# Fitting a minibinder to the strands of an HPF/RaiA protein

An exposed stretch of β-strands poses a mixed chemical problem. On this HPF/RaiA family ribosome-associated protein from a Saprospiraceae bacterium, valine and isoleucine side chains lie among acids and bases. A binder has to cover the greasy patches while leaving the neighboring charges either paired or in water.

Target sequence: MMTVSIQSVHFDADQKLLNYIESKVQSLSRLLKGHKIHARIVLRLEKVSRIQDKIVEIIVDLPKKTCIAKSINKSFDKALAEALGSLKMQARKHMDKLQNE

Starting minibinder: NEEEEEIEELLEKYGKKQAKGPPKSEREFNRMAILAVRMARALGKPVRPIGGANREELLKYFKELVPEFKKKRKKKKKQ

Predicted structure:
């Protein structure tokens, strides 16, 4: 079972975005092999000059390791996809290592 | 293009300070990461992971990208 919490720092994320993020993050549950895991997503906006960047950070506590992925893009959709890809690779590698111990 | 011009402006404004040492705060980290990511994409290079990266690793990545980006901009300005 996986639970998800989403925090938007100093801005209000609309419900459509929150639903999308939760839906995409649930794809991690297939890699967790039945473990109870909490995923924490942090959303930030950072404006440098004229462009506002979207930052997505995903933090997952696995057995014996915390996996962190952080990505930056012009849209939350793209940043989320990149962060999830990185996190899935980390989680798969770690879970495979645990089974070999 | 317009995004590359903005990156160049940001490097002029912030790049000298950012290149002198590792970022000292989360905001400085995020600003340096933003510039590095934007430069990597403008160069057509894969973006290296920044989650979990320490401040020294980000500085090294940033310093690798700056000369390549500036070289690309010089070639475009002469065409």
């Amino acid at each position: 079972m996986m639970t998800v919490s989403i925090q938007s720092v100093h801005f209000d994320a609309d419900q459509k975005l929150l639903n999308y993020i939760e839906s995409k993050v649930q794809s991690l549950s297939r890699l967790l092999k039945g473990h109870k895991i909490h995923a924490r997503i942090v959303l930030r906006l950072e404006k440098v000059s004229r462009i506002q960047d979207k930052i997505v950070e995903i933090i997952v506590d696995l057995p014996k390791k915390t996996c962190i992925a952080k990505s930056i893009n012009k849209s939350f959709d793209k940043a989320l996809a990149e962060a999830l890809g990185s996190l899935k690779m980390q989680a798969r590698k770690h879970m495979d290592k645990l089974q070999n111990e | 293009n317009e995004e590359e011009e903005e990156i160049e402006e940001l490097l002029e404004k912030y790049g000298k300070k950012q290149a002198k040492g590792p970022p000292k705060s989360e905001r400085e980290f995020n600003r340096m990461a933003i510039l590095a990511v934007r430069m990597a994409r403008a160069l057509g290079k894969p973006v290296r992971p920044i989650g979990g990266a320490n401040r020294e690793e980000l500085l090294k990545y940033f310093k690798e990208l700056v000369p390549e980006f500036k070289k690309k901009r010089k070639k475009k300005k002469k065409q």

All structures and outcomes here were predicted by a model, and none was measured.

In the starting complex, the binder's second helix lay across the strands, flanked by its first helix and a loop. Each design was made from, and compared with, the best one so far, called the template. Mutations always refer to the binder, and target residues are marked as such.

## Y14E/K17E

Y14 and K17, in the first helix, had no steady contact with the target. Making both acidic left predicted affinity about the same, and the template was kept. Neither glutamate found a partner, so the added charge probably just faced water.

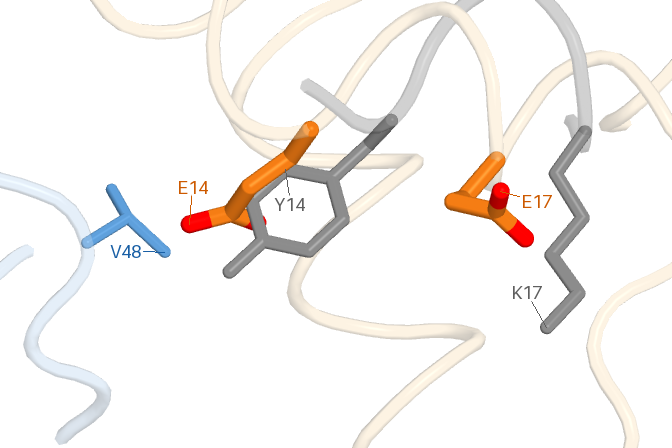
Y14E/K17E near target V48, with old side chains gray, new ones orange and target residues blue. In every panel, a dashed line is a polar contact in that particular model; the text counts only contacts that most of the models share.

## E9L/Y14Q/A33T/V37F

In the first helix, E9 grazed target R50 and Y14 was free. In the second, A33 and V37 lay just within reach of target I72. This design was predicted to bind more weakly and was dropped. The model could not place it confidently. Larger residues may have crowded target I72, but no single mutation could be blamed.

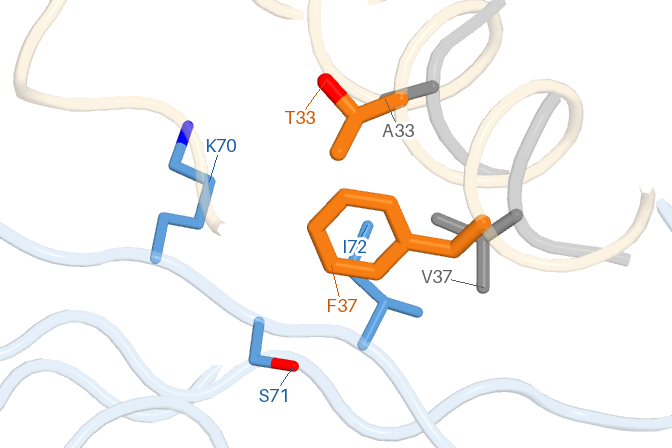
V37F and A33T beside target K70, S71 and I72.

## R48M

R48 sat in the binder's loop without a lasting target contact. Methionine brought a large predicted gain, and this design became the template. M48 made no steady contact either, but L10 now packed against target I51, and N30 and R31 against target E46, while E6 lost a hydrogen bond to the target R50 backbone. The effect was presumably indirect, perhaps through the loop's shape or charge.

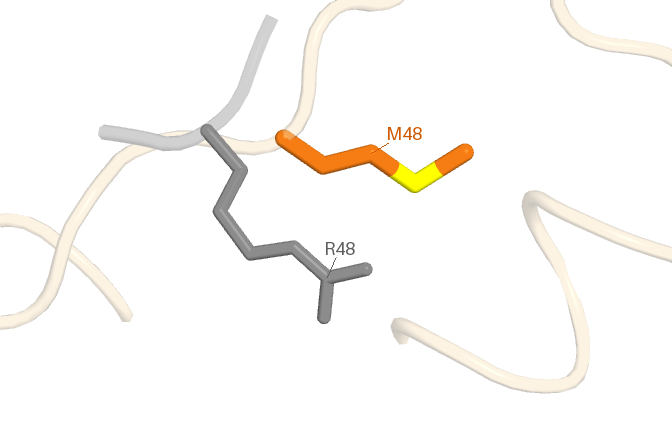
R48M, with no target residue close enough to draw.

## Y14E/G51A/N54T/V66Y

In the new template, Y14 rested on target S49, and G51 in the loop skimmed target I68, A69 and K70. N54 in the loop and V66 in the third helix lay off the interface. Predicted affinity was higher, and all four mutations were carried forward. A51 packed against target I68 and A69, and E14 against target V48, though L10 left target S49. Alanine's methyl group may have filled a gap and stiffened the loop, but its share was not isolated.

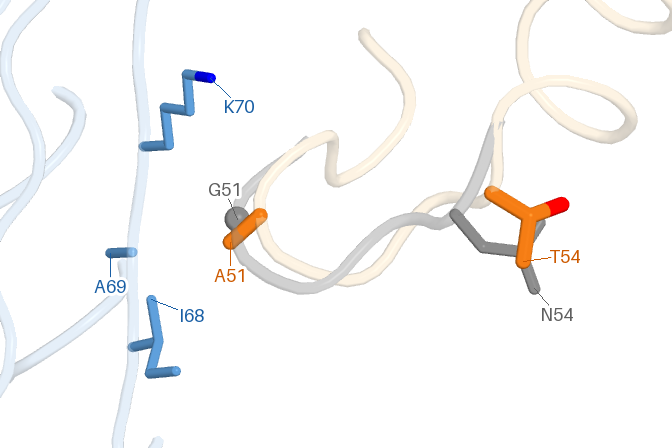
G51A and N54T with target I68, A69 and K70.

## E3T/E14H/L35Y/R38Q

R38, in the second helix, formed a salt bridge with target D53 and lay against target I51 and K74, despite the latter's like charge. E14 packed on target V48, which L35 brushed, and E3 just reached target K74. The model judged this design far less likely to bind, and it was discarded. No reliable pose emerged. Glutamine cannot form a salt bridge, making R38Q one suspect among the four.

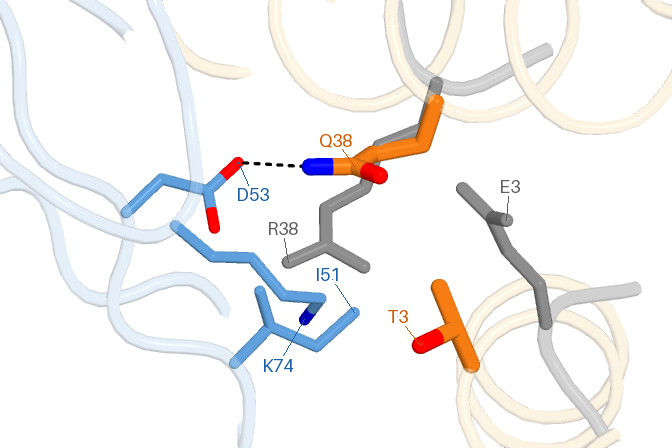
R38Q and E3T near target I51, D53 and K74.

## I34L

I34 sat mid-interface on the second helix, touching target E46, V48, D53 and I72. Swapping it for its isomer was predicted to impair binding severely, so isoleucine stayed. L34 still touched the acids but lost target V48 and I72. Leucine branches one carbon farther from the backbone, and that shape apparently could not span the hydrophobic pair.

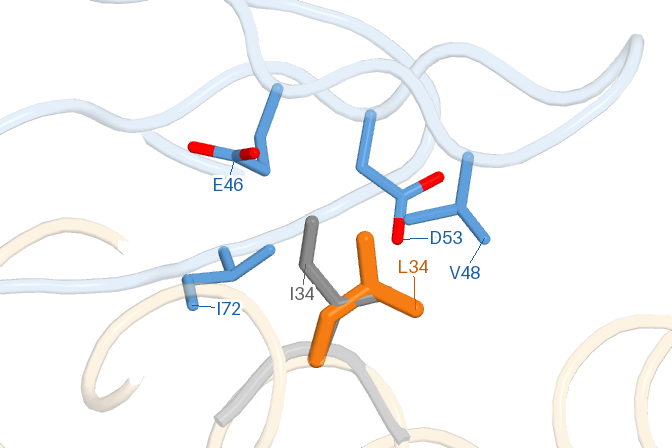
I34L among target E46, V48, D53 and I72.

## R31I/R38F

R31, also in the second helix, lay along target E46 and V48 and hydrogen-bonded to the backbone of target K47. R38 paired with target D53. With both made hydrophobic, predicted affinity fell sharply and the design was rejected. It had no dependable pose. Both replacements can pack, but neither can donate a side-chain hydrogen bond or balance an acid, which probably mattered here.

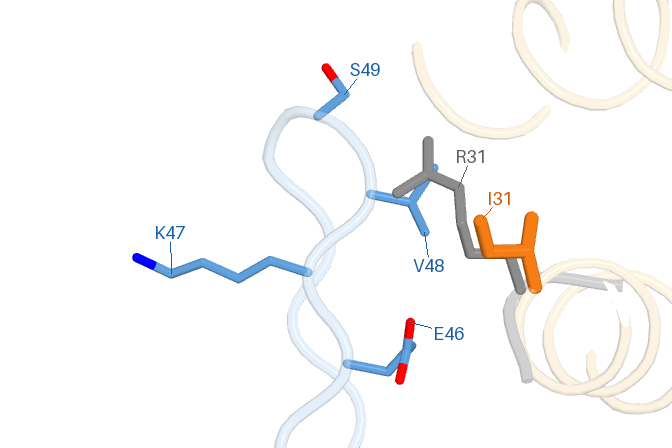
R31I beside target E46, K47, V48 and S49.

## L10N/R31L/L35Y/I50M

L10 in the first helix covered target V48 and I51, and I50 in the loop covered target K70 and I72. R31 bonded to the target K47 backbone, and L35 brushed target V48. The result was a large predicted loss, and the template stood. Y35 and L31 packed on target V48, but N10 hardly reached it, R31's hydrogen bond was gone, and M50 missed target I72. N30 also lost its hydrogen bond to target K70. The added packing seemingly could not offset these losses.

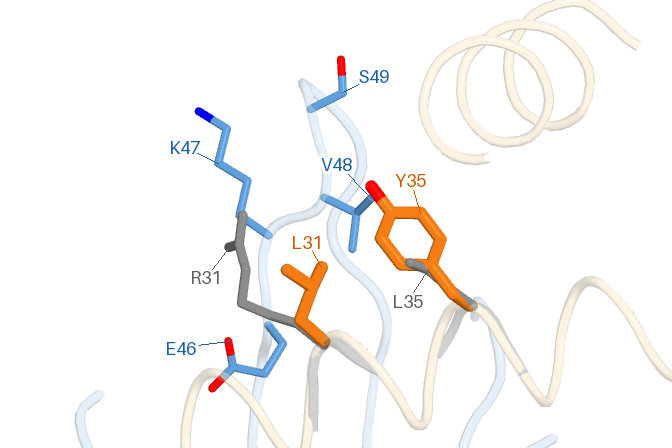
R31L and L35Y with target E46, K47, V48 and S49.

## K13T/R27F

K13 lightly touched target S49, while R27, early in the second helix, formed a salt bridge with target E46. This design was predicted to bind much more weakly and was set aside. The model settled on no confident arrangement. Trading a charge pair for an aromatic ring beside an acid was the likelier cause, though it was not tested alone.

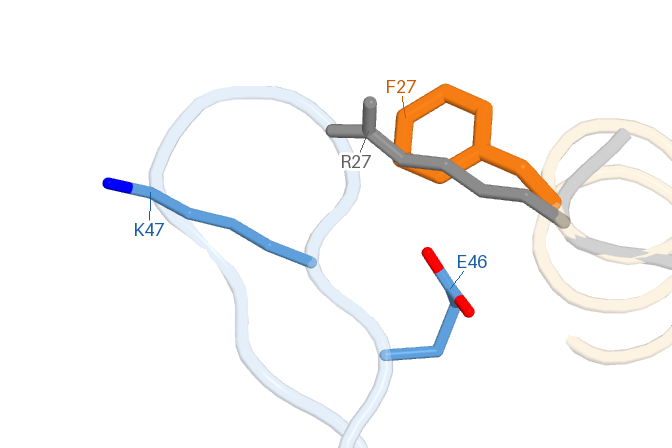
R27F near target E46 and K47, with the designs superposed.

## F29H/N30D

N30, in the second helix, packed on target E46 and I55 and hydrogen-bonded to target K70, which F29 grazed. Predicted affinity was much lower, and neither mutation was kept. D30 formed a salt bridge with target K70, but H29 made no steady contact, R31 lost its backbone hydrogen bond, and E26 sat near the like-charged target E57. An acid may be costly so close to target E46, even with a lysine to pair with.

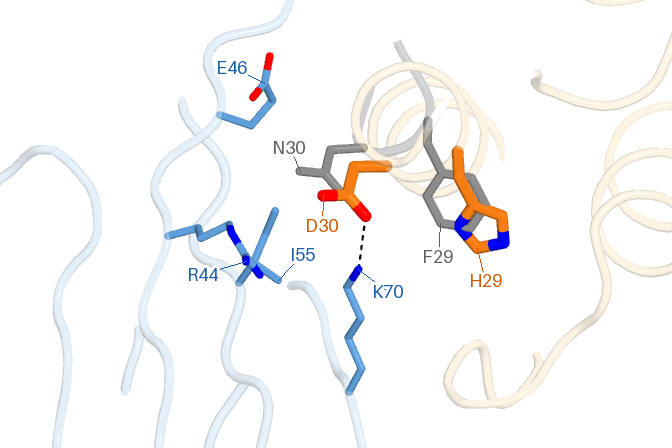
N30D and F29H with target R44, E46, I55 and K70.

## R31E/R38K

R31 lay against target E46 and bonded to the target K47 backbone, and R38 paired with target D53. Reversing the first charge while conserving the second made binding far less likely, by the model, so both arginines stayed. The pose was uncertain. E31 would plausibly repel target E46, so the design could not show whether lysine alone would serve at position 38.

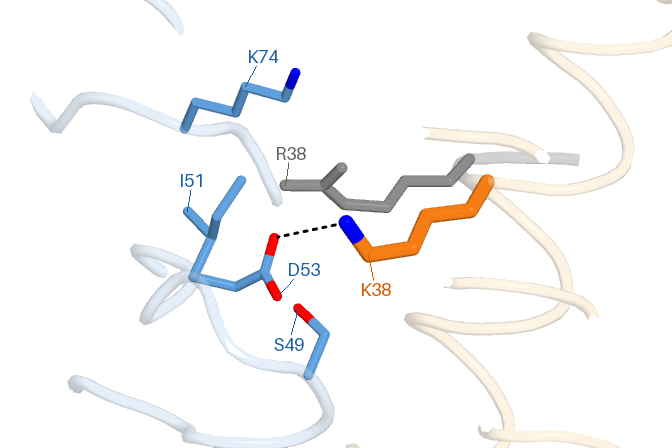
R38K near target S49, I51, D53 and K74.

## E14Y/K17E/A19E/M48P

E14 packed on target V48, whereas K17 and A19 in the first helix and M48 in the loop had no steady partners. Predicted binding was essentially unchanged, and the template was retained. Y14 also packed on target V48, and the other three stayed clear. New packing by E9, K13 and V37 may have balanced the hydrogen bonds lost by N30 and R31. Methionine itself seemed dispensable at position 48, hinting that the earlier benefit came from removing arginine.

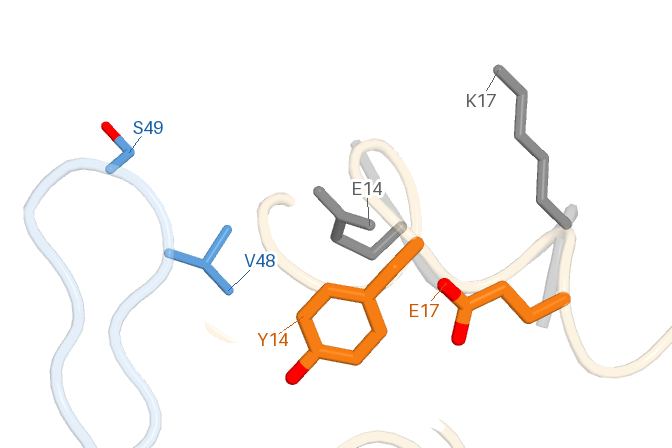
E14Y and K17E near target V48 and S49.

## E6W/K13N

E6, in the first helix, packed on target I51 and formed a salt bridge with target K74. K13 skimmed target S49. The pair was predicted to impair binding greatly and was not adopted. Neither new residue held a contact, and both L10 and E14 lost their packing, although L35 and R38 gained contacts. The bulky tryptophan may have displaced the first helix.

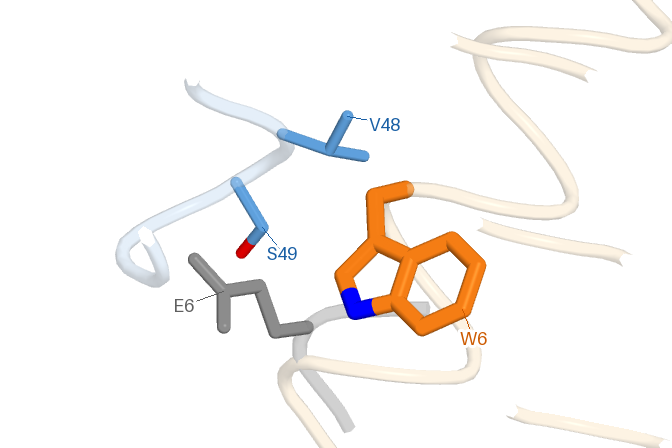
E6W with target V48 and S49, with the designs superposed.

## E3W/R38Y/V47N/A51V

R38 paired with target D53, and A51 fitted against target I68 and A69. E3 and the loop's V47 had only glancing contact with target K74 and E82, respectively. Predicted affinity dropped steeply, leaving the template in place. No trustworthy pose was found. Loss of the salt bridge or crowding by valine could each have contributed.

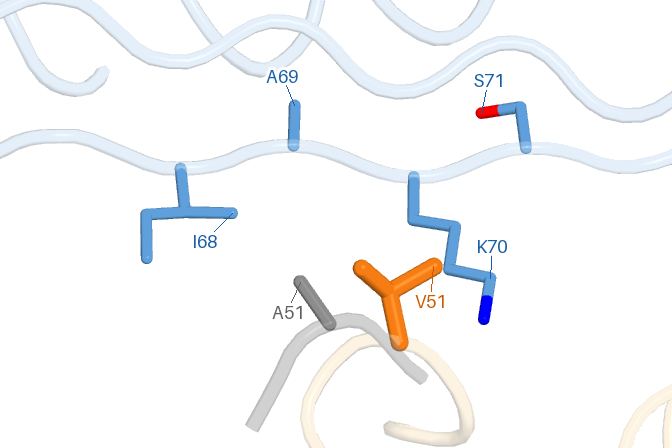
A51V beside target I68, A69, K70 and S71, with the designs superposed.

## R41N

R41, late in the second helix, hydrogen-bonded to the target I72 backbone and formed a salt bridge with target E82. Asparagine caused a large predicted loss and was rejected. The binder adopted a different pose, with N41 only brushing target I68. A short, neutral side chain presumably could not reach both partners, suggesting that R41 helped fix the binder's orientation.

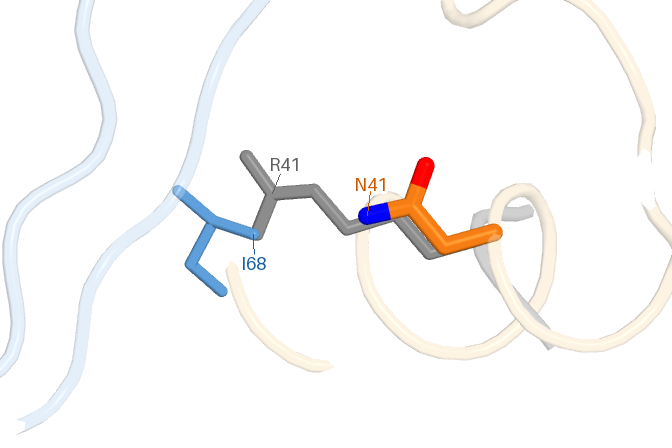
R41N with target I68, with the designs superposed.

## N30E/R41K

N30 hydrogen-bonded to target K70, and R41 linked the target I72 backbone with target E82. The model predicted far weaker binding, and the template was unchanged. K41 preserved both interactions. E30 formed salt bridges with target R44 and K70 but sat close to target E46, while I34 slipped off target V48 and R31 lost its backbone bond. As with D30, suspicion fell on the added acid, though neither was tested alone.

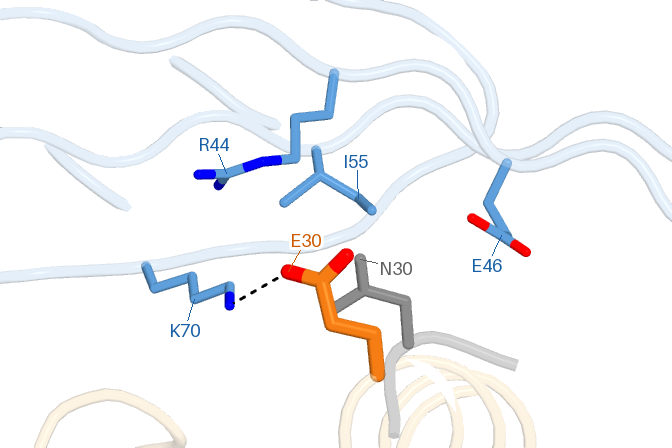
N30E among target R44, E46, I55 and K70.

## E14F

E14 rested against target V48 at the edge of the interface. Phenylalanine lowered predicted affinity and was not retained. F14 made no steady contact, I34 lost target V48, and N30 lost its hydrogen bond, despite new contacts by E9 and R31. Since tyrosine had been tolerated, ring size was an unlikely cause, and this exposed position may prefer a polar tip.

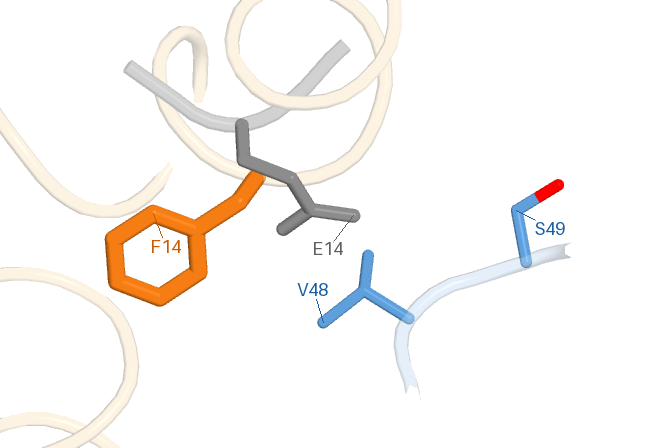
E14F near target V48 and S49.

## K60N/Y61W

K60 and Y61 lay in the third helix, with no steady target contact. This design was predicted to bind more tightly and became the template. Neither N60 nor W61 engaged the target, so contacts did not explain the gain. An effect on the binder's own fold was possible.

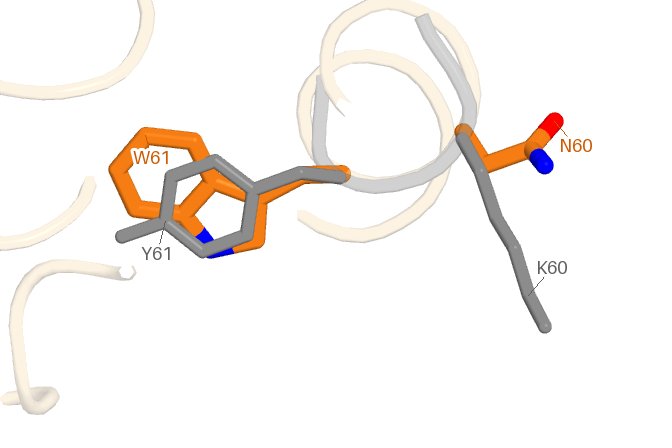
K60N/Y61W, with no target residue near enough to draw.

## E9Q/A33M

In this template, E9 formed a salt bridge with target R50, and A33 only just reached target I72. Predicted affinity was far lower, and both mutations were dropped. Q9 kept a hydrogen bond to target R50 and M33 packed on target I72, but N30 lost its bond to target K70. The missing charge pair or methionine's bulk may have outweighed the added packing.

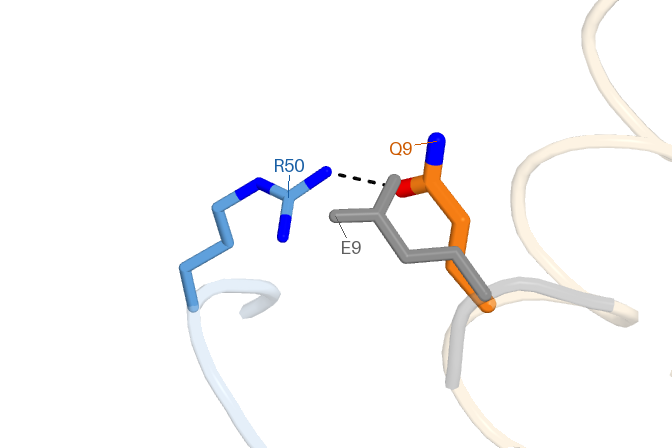
E9Q beside target R50.

## The resulting binder

The best design carried Y14E/R48M/G51A/N54T/K60N/Y61W/V66Y. Its interface was modelled with confidence, and its predicted affinity was far higher than at the start.

Final sequence: NEEEEEIEELLEKEGKKQAKGPPKSEREFNRMAILAVRMARALGKPVMPIAGATREELLNWFKELYPEFKKKRKKKKKQ

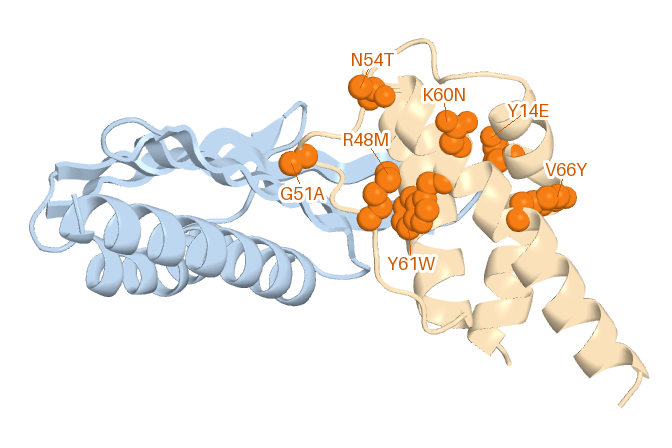
The final complex, with the target pale blue, the binder pale orange and side chains that differ from the start as orange spheres.

## What this target wants

The predictions favored a second helix with a precisely shaped hydrophobic center and long basic side chains around it. I34 spanned target V48 and I72, where even leucine fell short. R27 and R31 met target E46, R38 met target D53, and R41 met target E82, with R31 and R41 also bonding to the target backbone. Neutral N30 suited the spot between target E46 and K70. Of these positions, only 34 and 41 were tested singly.

On the flanks, the favored designs had hydrophobic L10 on target V48 and I51, I50 on target K70 and I72, and small A51 against target I68 and A69. First-helix glutamates faced target R50 and K74, and position 14 accepted glutamate or tyrosine.

The model disfavored designs that removed the interface arginines, put acids at 30 or 31, or added bulk at 6, 33 or 37, although these changes mostly came in combinations. Extra salt bridges or packing were no guarantee of a predicted gain. The favorable designs left the second helix intact and mainly altered the loop and third helix, most clearly by replacing the arginine at position 48.